The target is an anti-sigma factor antagonist from Alphaproteobacteria, possibly a single domain of it.

Target sequence: MNHNKRFSMKYAIDSTPEKIYITIEGRLTYTDYNTFNYITNAIGEYDNQQCVIDLAEVDFIDSAGLGMLLLARDKVSKNKGQIIIKSPQGQVNKMLELSKFDTIFLIER

Starting nanobody (VHH), numbered sequentially along the chain: QVQLQESGGGLVQPGGSLRLSCAASGDVSRILMMGWYRQSPGKQRELVATIGRKGNTKHVYSVKGRFTISRENAKNAWYLQMNSLKPEDTGVYYCHALVNRESESWGQGTQVTVSS

Modelled complex:
């Protein structure tokens, strides 16, 4: 059992031509930028693909993490896809509300 | 599961060339994207190049024009052709796969040393 929790971002991708479903676990912060880039390089392989980013297991996001979500939206939009943020919890949901992400993302709670 | 095995590293003089190879086995049809990463002494692992399922490639600025990522689908193999090598290219090079319905897979690394 970890005495001081150290999280790297963990993720899983389930991709079909119609939909890419991305599950993220842990934290989404500045230190996760390189790992998040692996994910965003996979977004947009197919035109008109729906992209879901499931945040249910994310317990912390910082301003860099918000920027990463915006990068993902830009990549999805370039291929005429749709992006959905799903199930933000606790601090993550509060950050999305304070940053007015509901005005620029579809967020399914 | 996907397993990755690198080869082709070695010692080379500045200006020389090497070709790294990455062989994939297991559930290879689930690979979404392949990449080459490197770790220089005392530094963090960094991206070098990626290639997507559709064949689109990306190279970081420091290697553009010198390195080329490619693949050979019949052999489930990916390559990094490294030309005009410089001492700052010295490091351990890792093959990386982003795998559908899994997180990721890494090779064990192959050493590249560029020295006189």
């Amino acid at each position: 059992m970890n005495h001081n929790k150290r999280f790297s971002m963990k993720y899983a991708i389930d991709s079909t031509p119609e939909k890419i479903y991305i599950t993220i676990e842990g934290r989404l912060t500045y230190t996760d930028y390189n790992t998040f880039n692996y994910i965003t390089n996979a977004i947009g392989e197919y035109d008109n693909q729906q992209c879901v980013i499931d945040l249910a297991e994310v317990d912390f996001i910082d301003s860099a993490g918000l920027g990463m979500l915006l990068l993902a939206r830009d990549k999805v939009s370039k291929n005429k896809g749709q992006i959905i943020i799903k199930s933000p919890q606790g601090q993550v949901n509060k950050m999305l509300e304070l940053s007015k992400f509901d005005t620029i993302f579809l967020i399914e709670r | 599961q996907v397993q990755l095995q690198e080869s082709g590293g070695g010692l080379v003089q500045p200006g020389g060339s090497l070709r790294l190879s990455c062989a994939a086995s297991g559930d290879v049809s689930r690979i979404l994207m392949m990449g080459w990463y490197r770790q220089s002494p005392g530094k963090q692992r960094e991206l070098v190049a990626t290639i997507g399922r559709k064949g689109n490639t990306k190279h970081v600025y420091s290697v553009k024009g010198r390195f080329t990522i490619s693949r050979e689908n019949a052999k489930n193999a990916w390559y990094l052709q490294m030309n005009s090598l410089k001492p700052e290219d010295t490091g351990v090079y890792y093959c990386h796969a982003l795998v559908n319905r899994e997180s990721e897979s890494w090779g064990q690394g192959t050493q590249v040393t560029v020295s006189s």

The structures and outcomes described here are all computed predictions, not measurements.

The first variant, E102R in CDR3, is inferior to the starting design by the score. Neither molecule is placed on the target with confidence, so no contact explains the cost of reversing this charge. The starting design remains the parent.

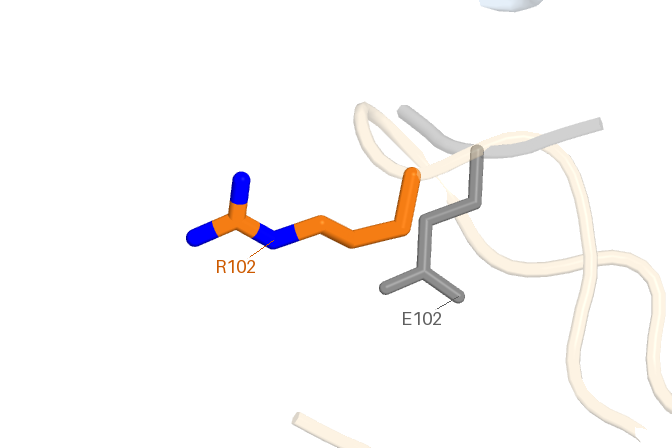
E102R, with no target residue near enough to draw; close-ups show old side chains in gray, new ones in orange and target residues in blue. Here and below, any dashes link polar atoms that lie close in one sampled model; the description keeps to bonds found in a majority of the models.

L32I/K54G/N100E, with an edit in each CDR, underperforms in silico. Like the parent, it has no dependable binding mode, and the three edits cannot be judged separately.

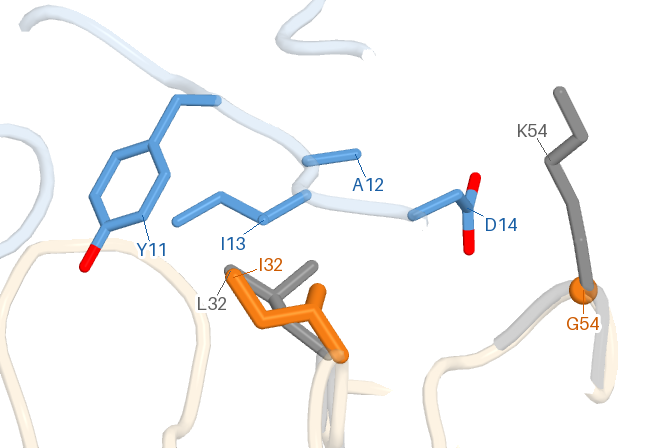
L32I and K54G near target Y11, A12, I13 and D14, with the old binder overlaid on the new pose.

H96V in CDR3 is expected to enhance affinity greatly. A confident complex now appears, in which V96 packs against Y38 on a target helix and hydrogen-bonds to it through the backbone. A compact, nonpolar valine probably accommodates this aromatic ring better than the larger, polar histidine does. This variant becomes the parent.

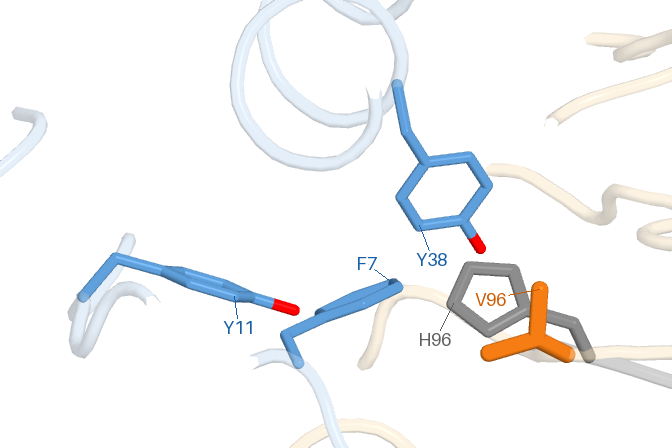
H96V with target F7, Y11 and Y38.

With R101Y, also in CDR3, the modelled interface deteriorates sharply. The parent's R101 pairs its backbone with that of I13 on a target strand, while its side chain lies against target D14 and forms a salt bridge. Tyrosine cannot supply that charge, which may be why the variant has no reliable placement.

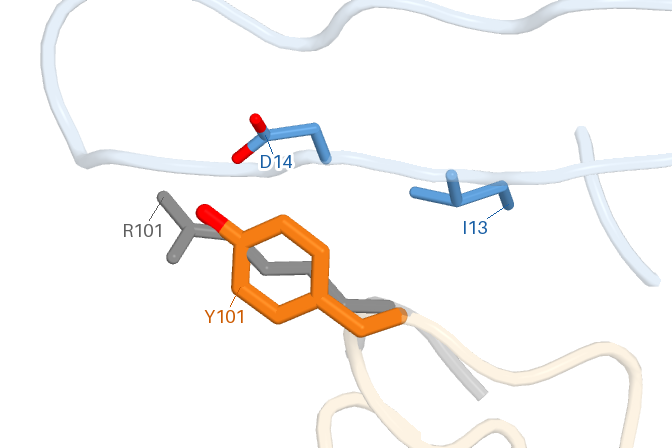
R101Y by target I13 and D14, with the variant overlaid on the earlier pose.

T50R in CDR2 is far inferior by the score. T50 sits against target Y38 and N41 and hydrogen-bonds to N41. A long, charged arginine is probably too large for this close fit against the helix, and the pose becomes uncertain.

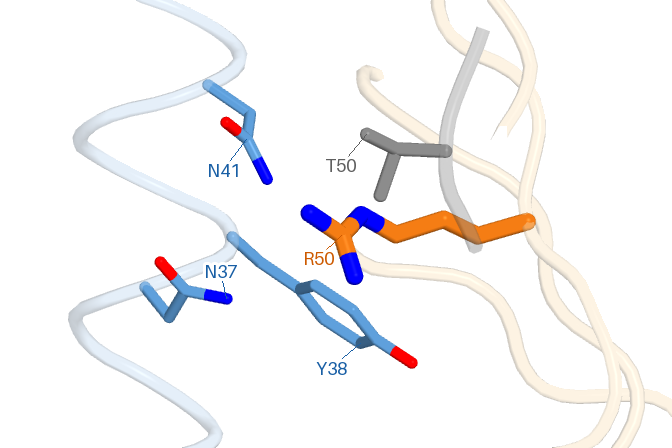
T50R with target N37, Y38 and N41.

G35R/G52A/G55R underperforms badly in silico and yields no trustworthy complex. In the parent, G35 of CDR1 grazes target Y38, while G52 and G55 of CDR2 lightly touch target E45. Adding side chains could crowd the interface or strain the backbone, but this variant does not show which edit is responsible.

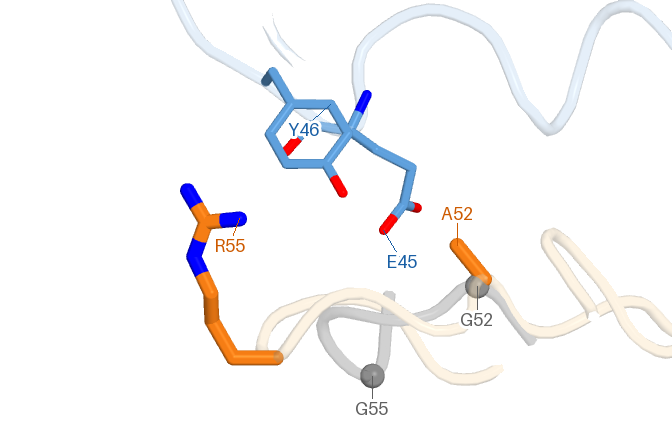
G55R and G52A by target E45 and Y46, with the variant overlaid on the earlier pose.

L98T in CDR3 is expected to reduce affinity severely. L98 nestles among target Y11, I13, Y38 and I39, with a backbone hydrogen bond to Y38. Threonine is shorter and more polar, so it likely fills this hydrophobic patch poorly, and the model no longer settles on a binding mode.

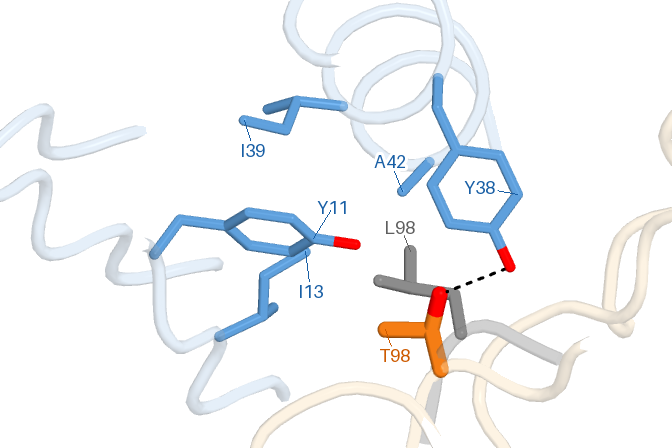
L98T with target Y11, I13, Y38, I39 and A42.

The modelled interface also deteriorates greatly with L32F/K58D/L98E. In the parent, L32 of CDR1 rests on target S15 and K58 of CDR2 on target N41, but the variant cannot be confidently positioned. Putting a carboxylate in the hydrophobic patch around L98 is a plausible cause, although the other edits may contribute.

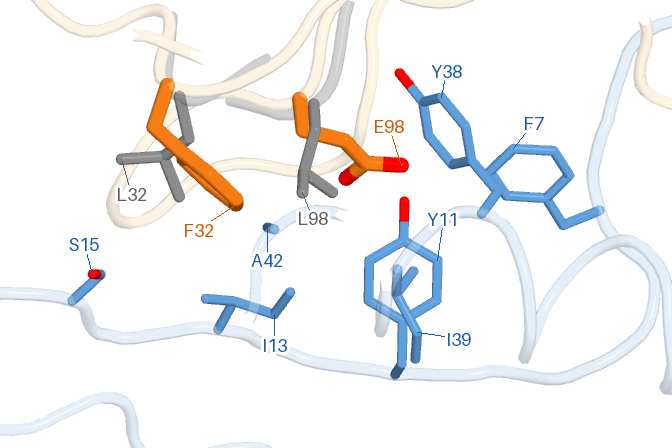
L98E and L32F among target residues including Y11, I13, S15 and Y38, with the variant overlaid on the earlier pose.

V96H/L98T/R101K is much inferior to the parent by the score, and its pose is unreliable. It restores the original histidine in place of the valine that meets target Y38, and repeats an edit that was costly alone. Lysine keeps the charge that R101 offers target D14, but its own effect cannot be read here.

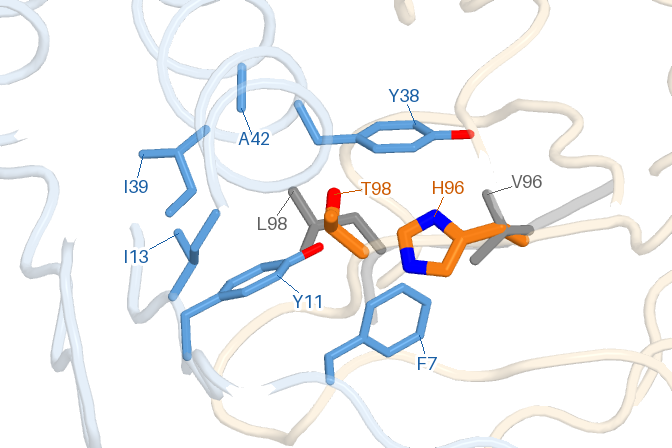
L98T and V96H with target F7, Y11, I13, Y38, I39 and A42.

M33Y/G55E/S103D is expected to reduce affinity substantially, and no confident complex emerges. In the parent, M33 of CDR1 lies across target Y38, N41 and A42, G55 brushes target E45, and S103 of CDR3 hydrogen-bonds to target R6. A rigid ring may fit the helix less well than flexible methionine, and E55 may be repelled by target E45, but neither effect is isolated.

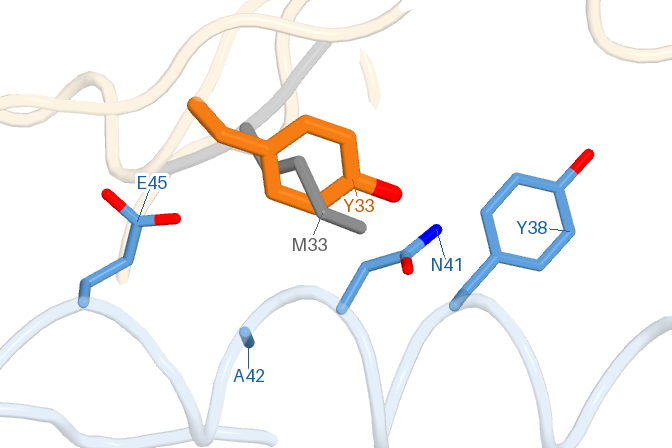
M33Y with target Y38, N41, A42 and E45.

G55R on its own outperforms the parent by a wide margin in silico. The contacts do not readily explain this, since glycine's light touch on target E45 gives way to an arginine with no persistent partner. Elsewhere, the binder's framework Y37 gains packing on target N34, and its R45 loses a hydrogen bond to the backbone of target K5. A positive charge near the acidic E45 and D47 of the target might help at longer range. The edit is carried forward, and its result suggests that the earlier G35R/G52A/G55R variant suffered from G35R, G52A or both.

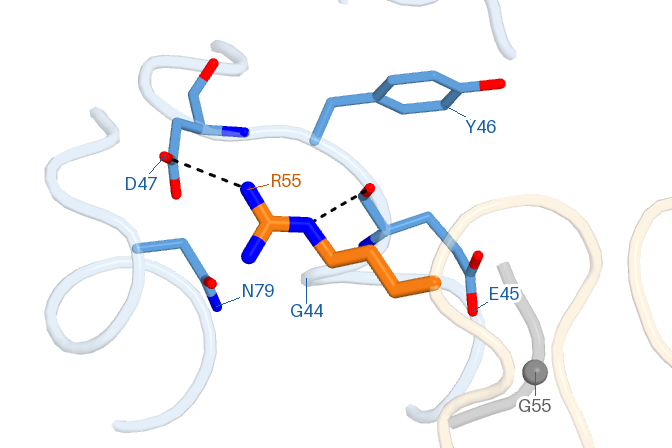
G55R near target G44, E45, Y46, D47 and N79, with the old binder overlaid on the new pose.

T57S in CDR2 is inferior to this new parent by the score. T57 only skims target G44 and E45, whereas serine hydrogen-bonds to E45 through both backbone and side chain. Binder M33, L47 and R55 also gain contacts, but binder Y37 loses its packing on target F7 and N34 and its hydrogen bond to the N34 backbone. Those framework losses may outweigh the new polar contacts, and T57 stays.

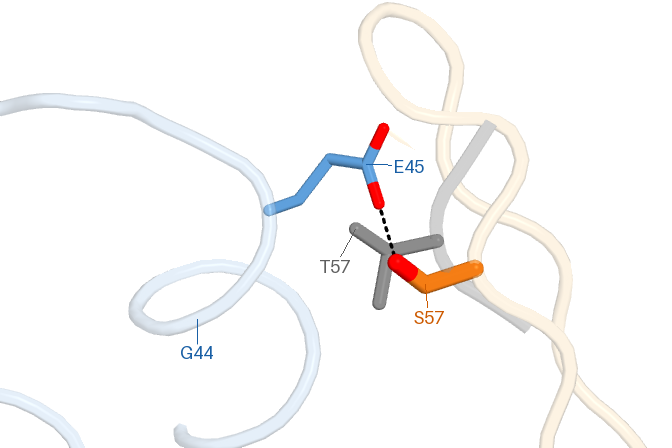
T57S with target G44 and E45.

With R55I, the modelled interface deteriorates drastically and the pose is no longer dependable. R55 has no stable target contact to lose, so the reason is unclear. Its charge may matter, or a β-branched isoleucine may suit the CDR2 backbone less well than either arginine or glycine.

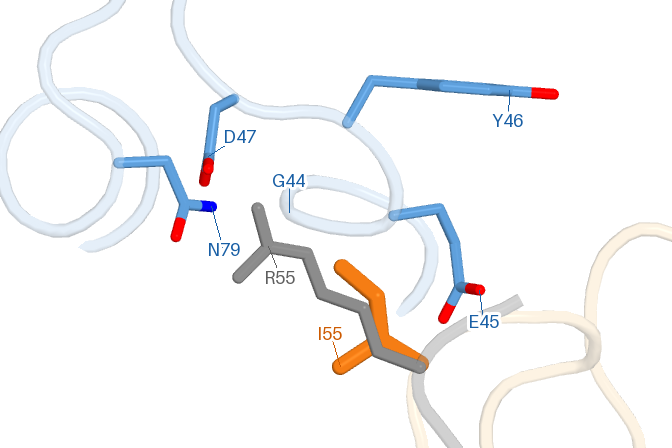
R55I near target G44, E45, Y46, D47 and N79.

L98I/N100Q/S103G, all in CDR3, is expected to enhance affinity. I98 keeps the packing on target Y11, I13 and Y38, but lacks leucine's contact with I39 and its backbone bond to Y38. Q100 retains asparagine's hydrogen bond to the target S15 backbone and, being longer, also packs against and hydrogen-bonds to target D14. G103 gives up serine's packing on target R6 and only grazes Y11 and A12.

Elsewhere, the backbones of binder M33 and G35 gain hydrogen bonds to target Y38, and binder L47 meets target N37. Binder Y37 loses its packing on target F7 and N34, and binder Y94 leaves target K5. The gain belongs to the three edits together, and all pass into the parent.

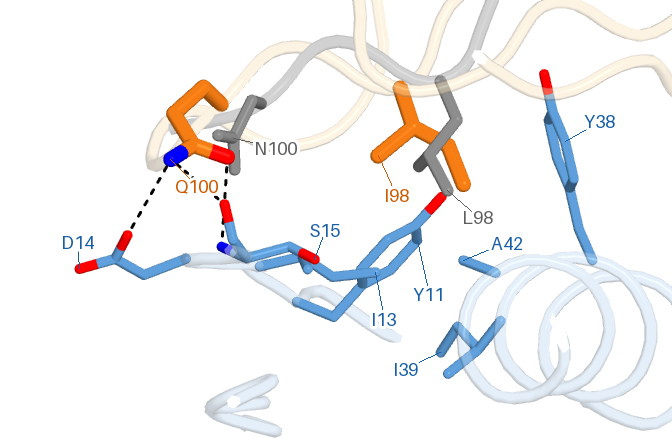
L98I and N100Q with target residues including Y11, I13, D14, S15 and Y38.

The reversion I98L underperforms markedly in silico. Leucine packs on the same target Y11, I13 and Y38 and regains its backbone bond to Y38. Binder E104 also comes to rest on Y38, while binder G35 loses its backbone bond to that residue. This variant isolates position 98: alongside Q100 and G103, isoleucine is preferred, perhaps because its shape lets Y38 engage CDR1.

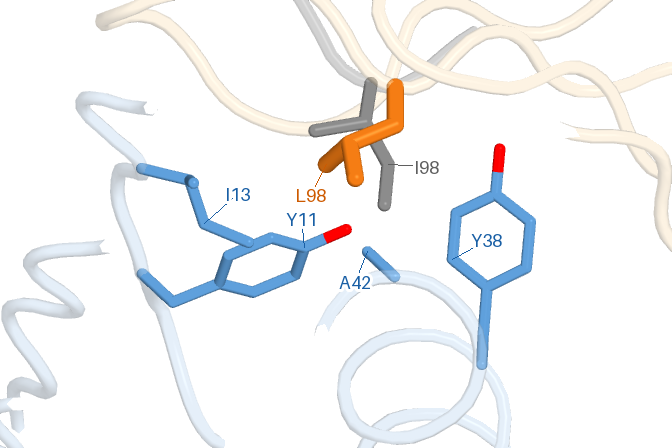
I98L with target Y11, I13, Y38 and A42.

I98K is expected to reduce affinity sharply. The packing of I98 on target Y11, I13 and Y38 gives way to an uncertain pose. As with threonine, a polar group probably suits this hydrophobic patch poorly, and the parent keeps isoleucine.

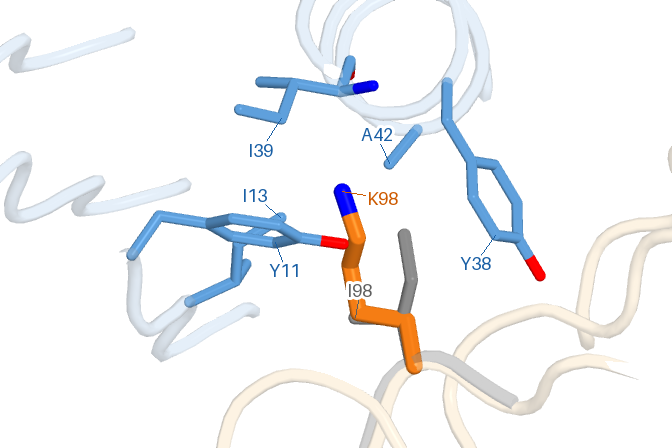
I98K by target Y11, I13, Y38, I39 and A42, with the variant overlaid on the earlier pose.

The best design overall is G55R/H96V/L98I/N100Q/S103G. It is far superior to the start by the score and has a confidently predicted interface.

Final sequence: QVQLQESGGGLVQPGGSLRLSCAASGDVSRILMMGWYRQSPGKQRELVATIGRKRNTKHVYSVKGRFTISRENAKNAWYLQMNSLKPEDTGVYYCVAIVQREGESWGQGTQVTVSS

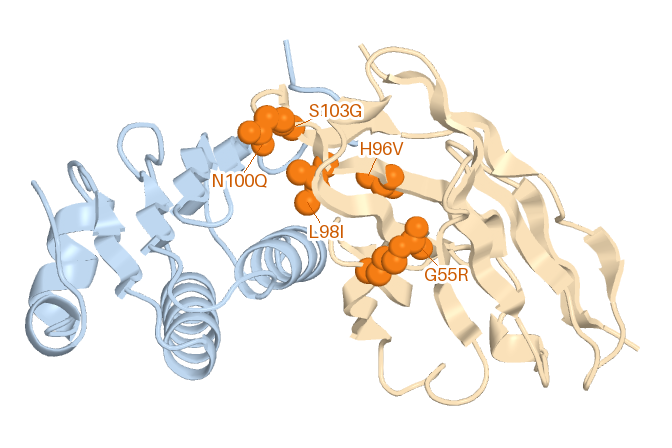
The final complex, with the target in pale blue, the binder in pale orange and side chains that differ from the start as orange spheres.

The predictions favor a binder built around target Y38 and the neighboring Y11 and I13. Compact, branched hydrophobic side chains suit this area, with valine at binder position 96 and isoleucine at 98. Binder M33, Y37, L47 and T50 complete the packing around Y38, G35 contributes a backbone hydrogen bond, and T50 also bonds to target N41.

Along the target strand, the models favor R101, which pairs with the I13 backbone and forms a salt bridge to D14. Binder Q100 adds hydrogen bonds to target D14 and S15, and binder E104 to target Y11. Near the target's E45 loop, arginine is preferred at binder position 55 despite having no steady contact.

The predictions argue against polar or charged residues at binder position 98, histidine at 96, arginine at 50, tyrosine at 101 and isoleucine at 55. Serine at 57 is also disfavored, even though it adds hydrogen bonds.